The target is the bacterial mRNA interferase HicA: MTELPQANGREVIRALEKAEFFVKRHRGSHAVVVHKHDLMRRAIVPVHGSKDVKPGTLRAILRGAHLTVKEFKELLR

The starting binder is a nanobody, numbered sequentially along its chain: QLQLVESGGGLVQAGGSMRLSCAASRNIDYYIVGWHRQAPGKQRELVAKIDTDYYGYADSVKGRFTISRDNTKNTVYLQMNSLKVEDTAVYYCAALGATTIDLYWGQGTQVTVSS

Structure prediction before any mutation:
Amino acid sequence: MTELPQANGREVIRALEKAEFFVKRHRGSHAVVVHKHDLMRRAIVPVHGSKDVKPGTLRAILRGAHLTVKEFKELLR
Amino acid sequence: QLQLVESGGGLVQAGGSMRLSCAASRNIDYYIVGWHRQAPGKQRELVAKIDTDYYGYADSVKGRFTISRDNTKNTVYLQMNSLKVEDTAVYYCAALGATTIDLYWGQGTQVTVSS
């Protein structure tokens, strides 16, 4: 079982951008991110300064982005 | 709920042209609107998108396909020129909401390119 990493909203967005996602729009404390080549890959990322994204929310983000935990860990490096 | 209605598909000879339309049931100015296609046995792929003033195309269709929109009619178009047999697929209009991840799909329209 691969352990889910800790990451704040900015780190999550940076990792997603390495995977060819872009921020479509910021709405309040969240960002809508979308894959450049596949509209089915998308997520809403909460951005609350240095506060880590909650584990359940991070799992939902990865599911919407169609990324495995292993792939996401590589993108965080 | 947003509804999308595609039209314009059909049979065309290679080298020909075809224009697809995607009519939305309400204003979609802030949506990302894209055309995906799915050939038999293949995964659905994005071929063209429009996000406000930004346009994106798959490498396989660049220079041949043009996405455009008419905001007064809530309609997005895909002009397909120099069609190839490889362009044969069901084409789907998709719209992604401005502040949500809700993705809306049309019913799909078949495009068949014969040699």

Every structure and every effect on binding described here is a computed prediction, not a measurement.

## Variant 1: Y30G and T99D

Problem. The starting design has no reliable placement on HicA, so its Y30 in CDR1 and T99 in CDR3 have no assignable partners. What do Y30G and T99D do together?

Solution. The pair is predicted to be beneficial, and this variant becomes the running best. G30 makes a backbone hydrogen bond to target K24, while D99 lies against target R25 and R27 and forms a salt bridge with R25. An acid plausibly suits these arginines, but neither substitution can be credited alone.

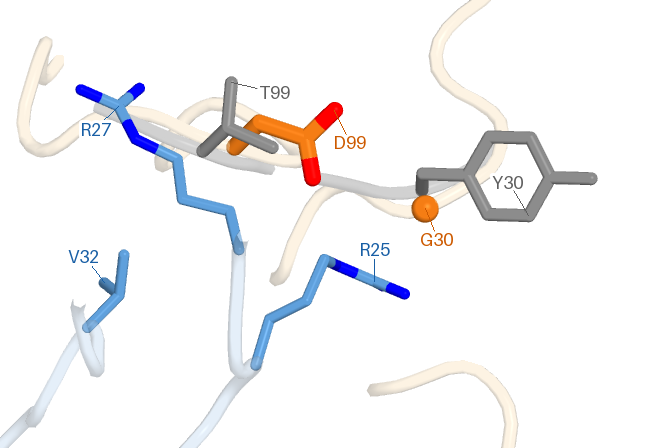
Y30G and T99D with target R25, R27 and V32, showing old side chains in gray, new ones in orange and target residues in blue. These views use one predicted model apiece and draw its polar contacts as dashes; the text counts only contacts that most of the models share.

## Variant 2: G30A and L103V

Problem. Binder G30 hydrogen-bonds to target K24, and L103 in CDR3 rests against target L39, M40 and R42. How does G30A with L103V compare?

Solution. It is far inferior by the score, and the binder no longer docks convincingly. The shorter valine may fail to reach leucine's partners, although the added methyl group at position 30 could also contribute.

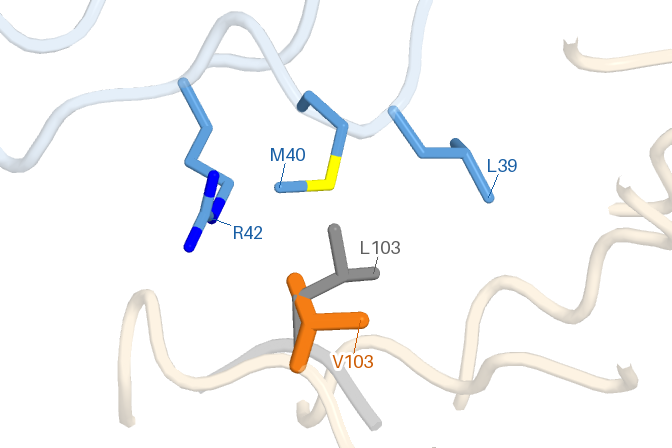
L103V beside target L39, M40 and R42.

## Variant 3: L103Y

Problem. L103Y alone replaces the binder leucine that contacts target L39, M40 and R42. What follows from placing an aromatic ring here?

Solution. The substitution is expected to reduce affinity sharply. No dependable complex emerges. This largely nonpolar patch probably accommodates leucine more easily than a long, rigid ring with a polar tip.

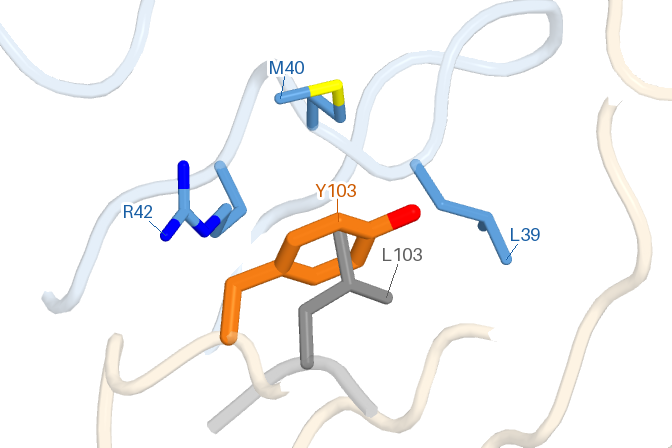
L103Y with target L39, M40 and R42.

## Variant 4: A94P

Problem. Binder A94, at the base of CDR3, only grazes target L39. What is the effect of A94P?

Solution. The modelled interaction gets weaker, and the binder's placement becomes uncertain. With so little direct contact to lose, the likely cause is structural: proline restricts the backbone and removes an amide hydrogen, which may disturb the start of the loop.

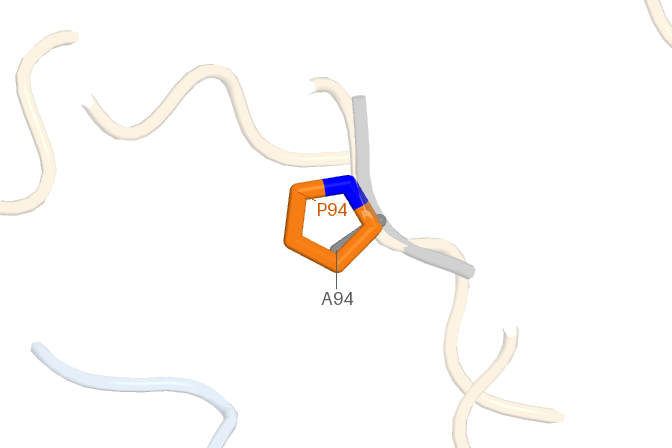
A94P, with no target residue near enough to draw.

## Variant 5: I101F

Problem. I101 in the binder's CDR3 makes a backbone hydrogen bond to target R42 and lies along R42, A43 and I44. How does I101F fare?

Solution. It is predicted to be deleterious, leaving no trustworthy binding geometry. Both residues are hydrophobic, so shape is the likelier issue. Isoleucine branches at its beta carbon and favors an extended backbone, which may suit pairing with this target strand.

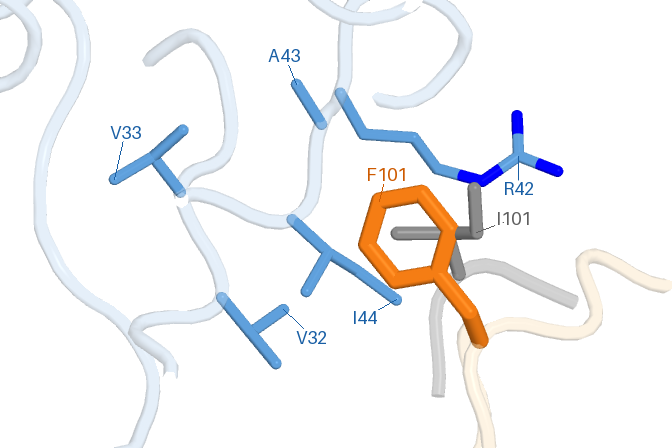
I101F with target V32, V33, R42, A43 and I44.

## Variant 6: G34V and G97Q

Problem. Binder G34 in CDR1 has marginal contact with target L39, and G97 in CDR3 makes a backbone hydrogen bond to target K24. What happens with G34V and G97Q?

Solution. Together they are expected to hurt greatly. The complex is too uncertain for contacts to be read. Replacing a glycine adds bulk and limits backbone freedom, but the two contributions cannot be separated here.

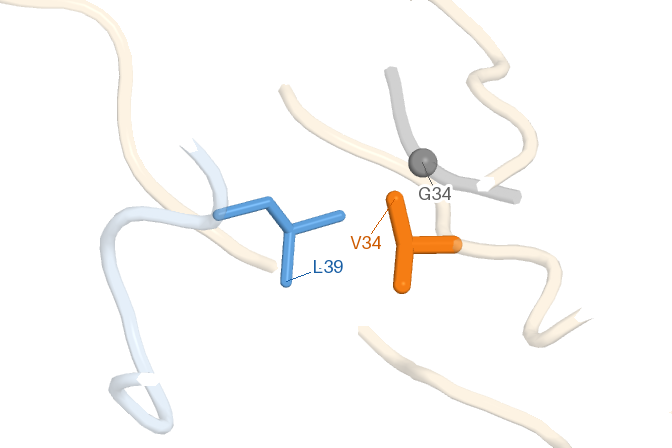
G34V next to target L39.

## Variant 7: G97K

Problem. G97K changes only the binder glycine whose backbone bonds to target K24. Does lysine help or hurt?

Solution. This variant is inferior by the score and finds no settled position on HicA. Charge repulsion is a reasonable inference, since the substitution adds a positive group to a loop facing target K24, R25 and R27.

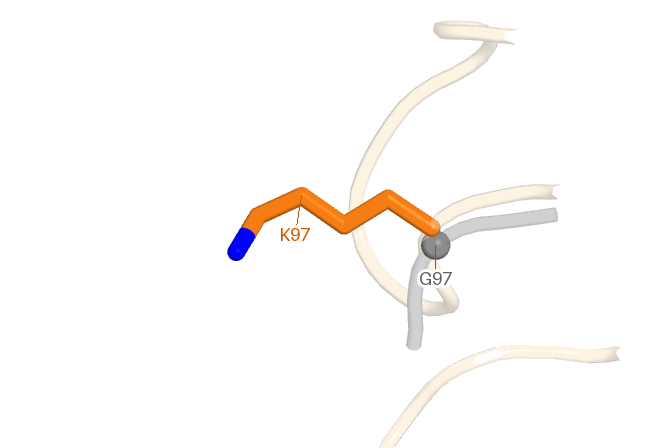
G97K, with no target residue within drawing range.

## Variant 8: L96M

Problem. L96 in the binder's CDR3 sits against target V34 and R42. What does L96M do to the interaction?

Solution. Methionine is expected to reduce affinity, and the docking becomes unreliable. Although similar in size and also nonpolar, it is unbranched and more flexible, so it may fill this space less snugly than leucine.

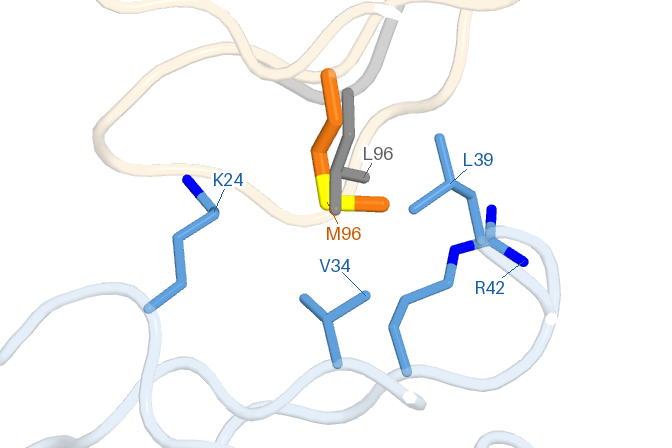
L96M among target K24, V34, L39 and R42.

## Variant 9: G97D

Problem. Binder G97 makes its backbone hydrogen bond to target K24 in the running best, which is still variant 1. What is the result of G97D?

Solution. G97D is expected to enhance affinity and is carried forward. D97 itself has no persistent target partner. Elsewhere, binder I32 trades contact with target F22 for V34, binder D51 and A98 gain packing against target K24, and the G30 hydrogen bond disappears. Since lysine at position 97 has the opposite predicted effect, negative charge probably complements this basic surface from a distance, perhaps aided by the shifted packing.

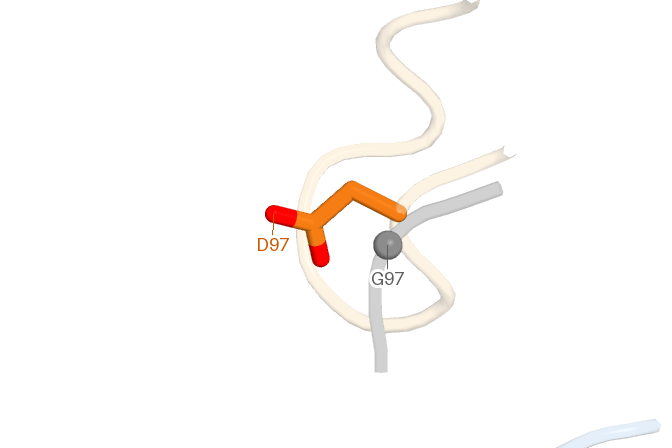
G97D, with no target residue close enough to show.

## Variant 10: A94L and D99K

Problem. Binder A94 just brushes target L39, while D99 contacts target R25 and R27, forming a salt bridge with R25. How do A94L and D99K perform?

Solution. The modelled interaction gets much weaker, with no clear bound arrangement. Reversing the charge beside two arginines likely turns attraction into repulsion, though the larger residue at position 94 may share the blame.

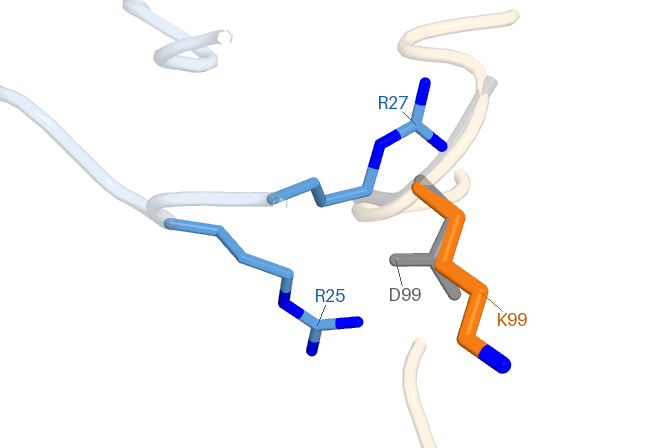
D99K laid onto the earlier design's pose, with target R25 and R27.

## Variant 11: I32Q and L96R

Problem. Binder I32 in CDR1 touches target K24, V34 and L39, and binder L96 touches target V34 and R42. What comes of I32Q with L96R?

Solution. The combination is predicted to be strongly deleterious, and no credible complex remains. Both substitutions bring polar groups to the nonpolar target V34, and arginine may also repel target R42. Either could account for the loss.

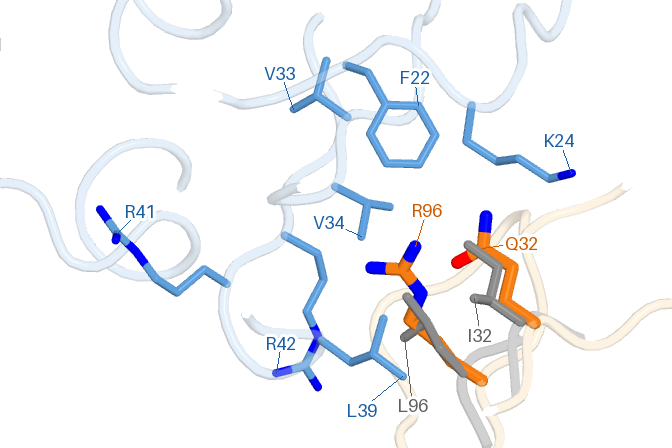
I32Q and L96R overlaid on the earlier design's pose, with target residues including K24, V34, L39 and R42.

## Variant 12: D51S and A94S

Problem. D51 in the binder's CDR2 lies against target K24 and forms a salt bridge with it, while A94 scarcely reaches target L39. What do D51S and A94S do?

Solution. By the score, the variant is far inferior, and its position on the target is unresolved. Serine cannot keep the salt bridge, which offers a plausible explanation, but A94S is not tested separately.

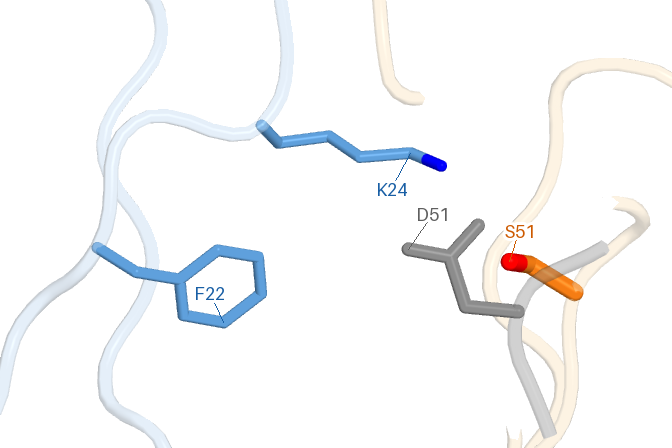
D51S near target F22 and K24.

## Variant 13: A98Y

Problem. A98 in the binder's CDR3 rests on target K24. How does A98Y compare?

Solution. Tyrosine is expected to hurt. Y98 keeps contact with target K24 and also reaches R25, but binder D51 loses its packing against K24. The ring may unsettle the arrangement around that lysine, offsetting the added contact.

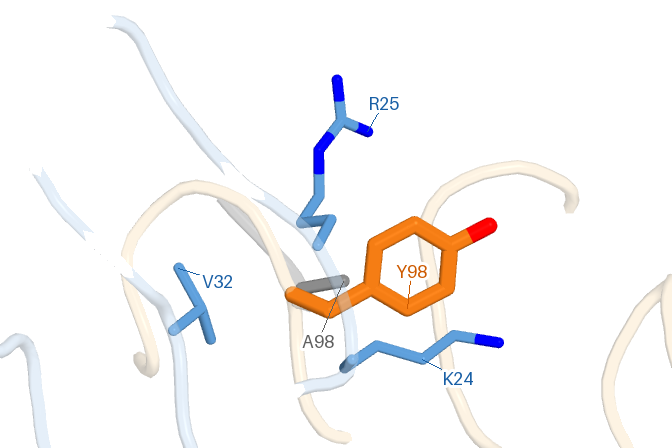
A98Y with target K24, R25 and V32.

## Variant 14: V33T and L96P

Problem. Binder V33 in CDR1 makes only glancing contact with target L39, and binder L96 leans on target V34 and R42. What is the effect of V33T with L96P?

Solution. The pair is expected to reduce affinity greatly, and the binder has no well-defined placement. Proline may both remove leucine's packing and distort CDR3, although a cost from the more polar threonine cannot be excluded.

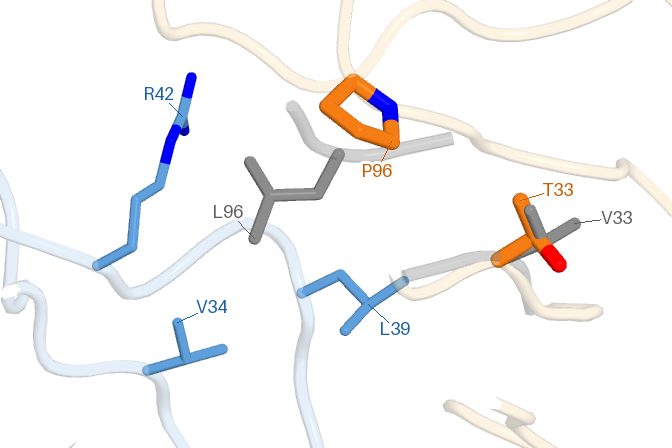
V33T and L96P placed on the earlier design's pose, with target V34, L39 and R42.

## Variant 15: I101A and L103W

Problem. Binder I101 runs along target R42, A43 and I44, with a backbone bond to R42, and L103 meets target L39, M40 and R42. How do I101A and L103W fare?

Solution. They are predicted to be highly deleterious, yielding no reliable interface. Alanine probably leaves a gap and tryptophan may crowd its site, but their shares of the loss are unknown.

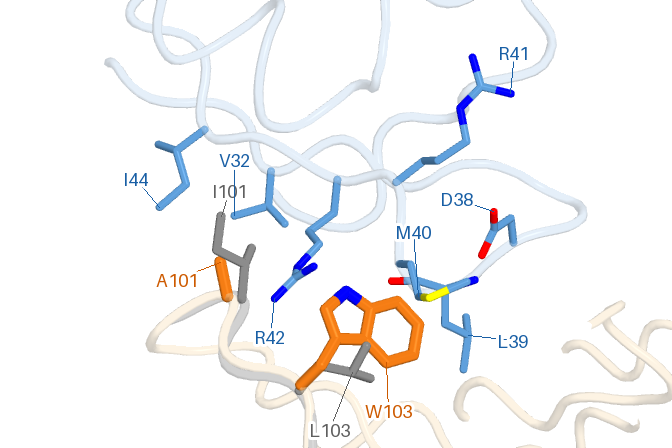
I101A and L103W on the earlier design's pose, with target residues including L39, M40, R42 and I44.

## Variant 16: I101L

Problem. I101L exchanges the binder isoleucine lying along target R42, A43 and I44 for its isomer. What does moving the branch point do?

Solution. The variant is far inferior by the score. Yet L101 touches the same residues and keeps the backbone hydrogen bond to target R42, so the contacts do not explain the result. A preference for beta branching would fit both this and I101F, but remains an inference.

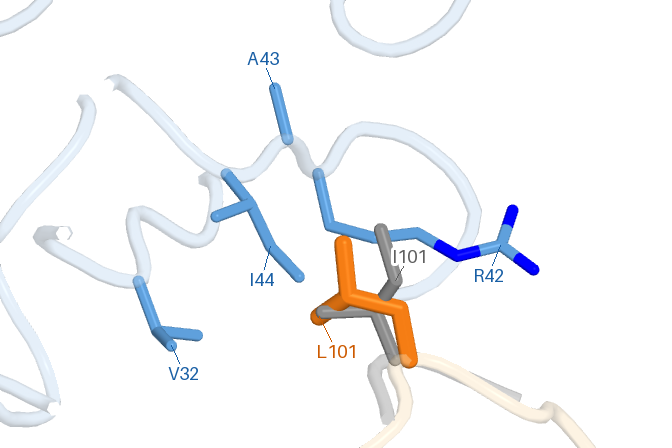
I101L beside target V32, R42, A43 and I44.

## Variant 17: I32Y

Problem. Binder I32 nestles among target K24, V34 and L39. What happens with I32Y?

Solution. The modelled interaction gets far weaker, and no convincing bound structure is found. A site bordered by these side chains may have room for compact isoleucine but not for tyrosine's ring and hydroxyl.

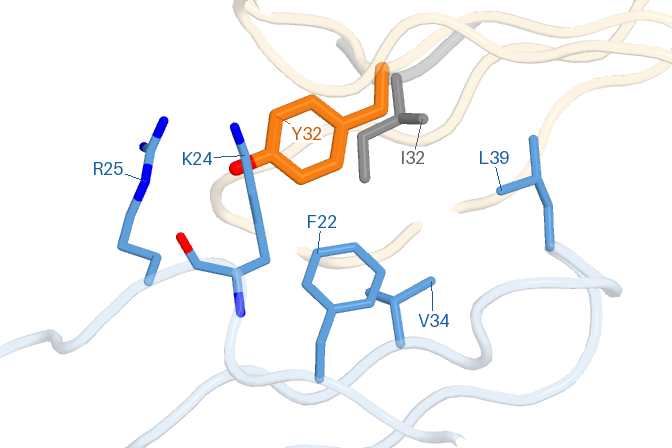
I32Y superimposed on the earlier design's pose, with target F22, K24, R25, V34 and L39.

## Variant 18: Y54G

Problem. Y54 in the binder's CDR2 has no consistent contact with the target. What does Y54G change?

Solution. It is superior by the score and joins the running best. G54 has no lasting target contact either, but binder D53 gains a salt bridge with target K24 and framework L46 gains contact with target L39. Binder D51 loses its packing against K24 while keeping its salt bridge. Glycine's flexibility may let CDR2 turn the neighboring acid toward the lysine.

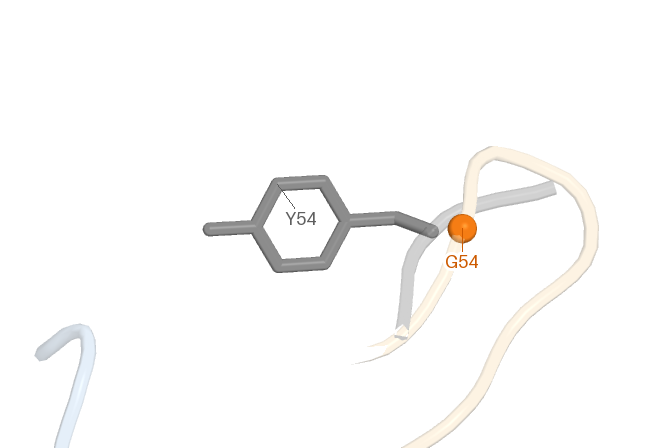
Y54G, with no target residue near enough to appear.

## Variant 19: I101E

Problem. Binder I101 hydrogen-bonds through its backbone to target R42 and contacts R42, A43 and I44. How does I101E compare with the running best?

Solution. Glutamate is expected to hurt severely, and the binder loses its defined position. Despite the nearby arginine, this site seems to call for isoleucine's nonpolar shape, and burying a carboxylate would be costly.

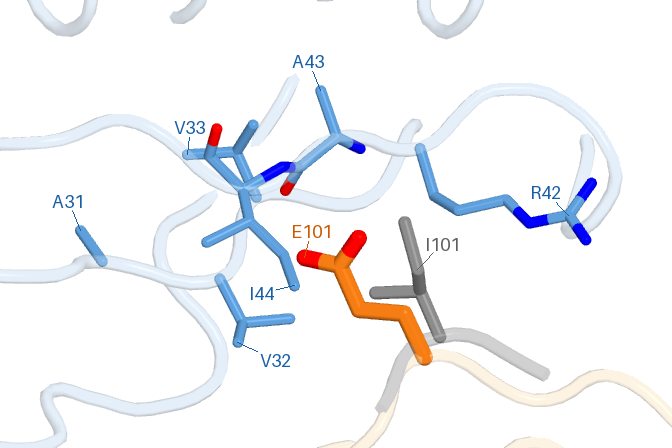
I101E set on the earlier design's pose, with target residues including V32, R42, A43 and I44.

## What HicA wants from a binder

The overall best is variant 18, which carries Y30G, Y54G, G97D and T99D and is far superior to the starting design by the score.

Its sequence is: QLQLVESGGGLVQAGGSMRLSCAASRNIDGYIVGWHRQAPGKQRELVAKIDTDGYGYADSVKGRFTISRDNTKNTVYLQMNSLKVEDTAVYYCAALDADTIDLYWGQGTQVTVSS

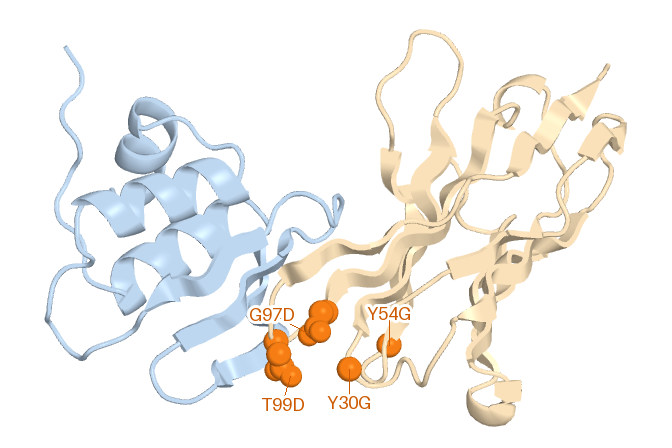
The whole final complex, with the target in pale blue, the binder in pale orange and side chains that differ from the start as orange spheres.

The predictions favor a core of branched aliphatic side chains. Binder I32 and L96 meet target V34, L103 covers target L39, M40 and R42, and I101 follows the target strand from R42 to I44 with a backbone hydrogen bond. The framework extends this surface, with H36 on target L39, L46 on target H37, D38 and L39, and W105 on target M40. Binder K49 adds a hydrogen bond to the backbone of target K36.

Around that core, the predictions favor acids: binder D51 and D53 for target K24, D99 for target R25 and R27, and D97 without a fixed partner. They also prefer small residues to tyrosine at binder positions 54 and 98.

They argue against aromatic replacements at binder positions 32, 101 and 103, an acid at 101, and added positive charge or proline at the CDR3 positions tried. Even L96M and I101L are expected to reduce affinity, so the core appears to need the particular shapes of its side chains as well as their hydrophobicity.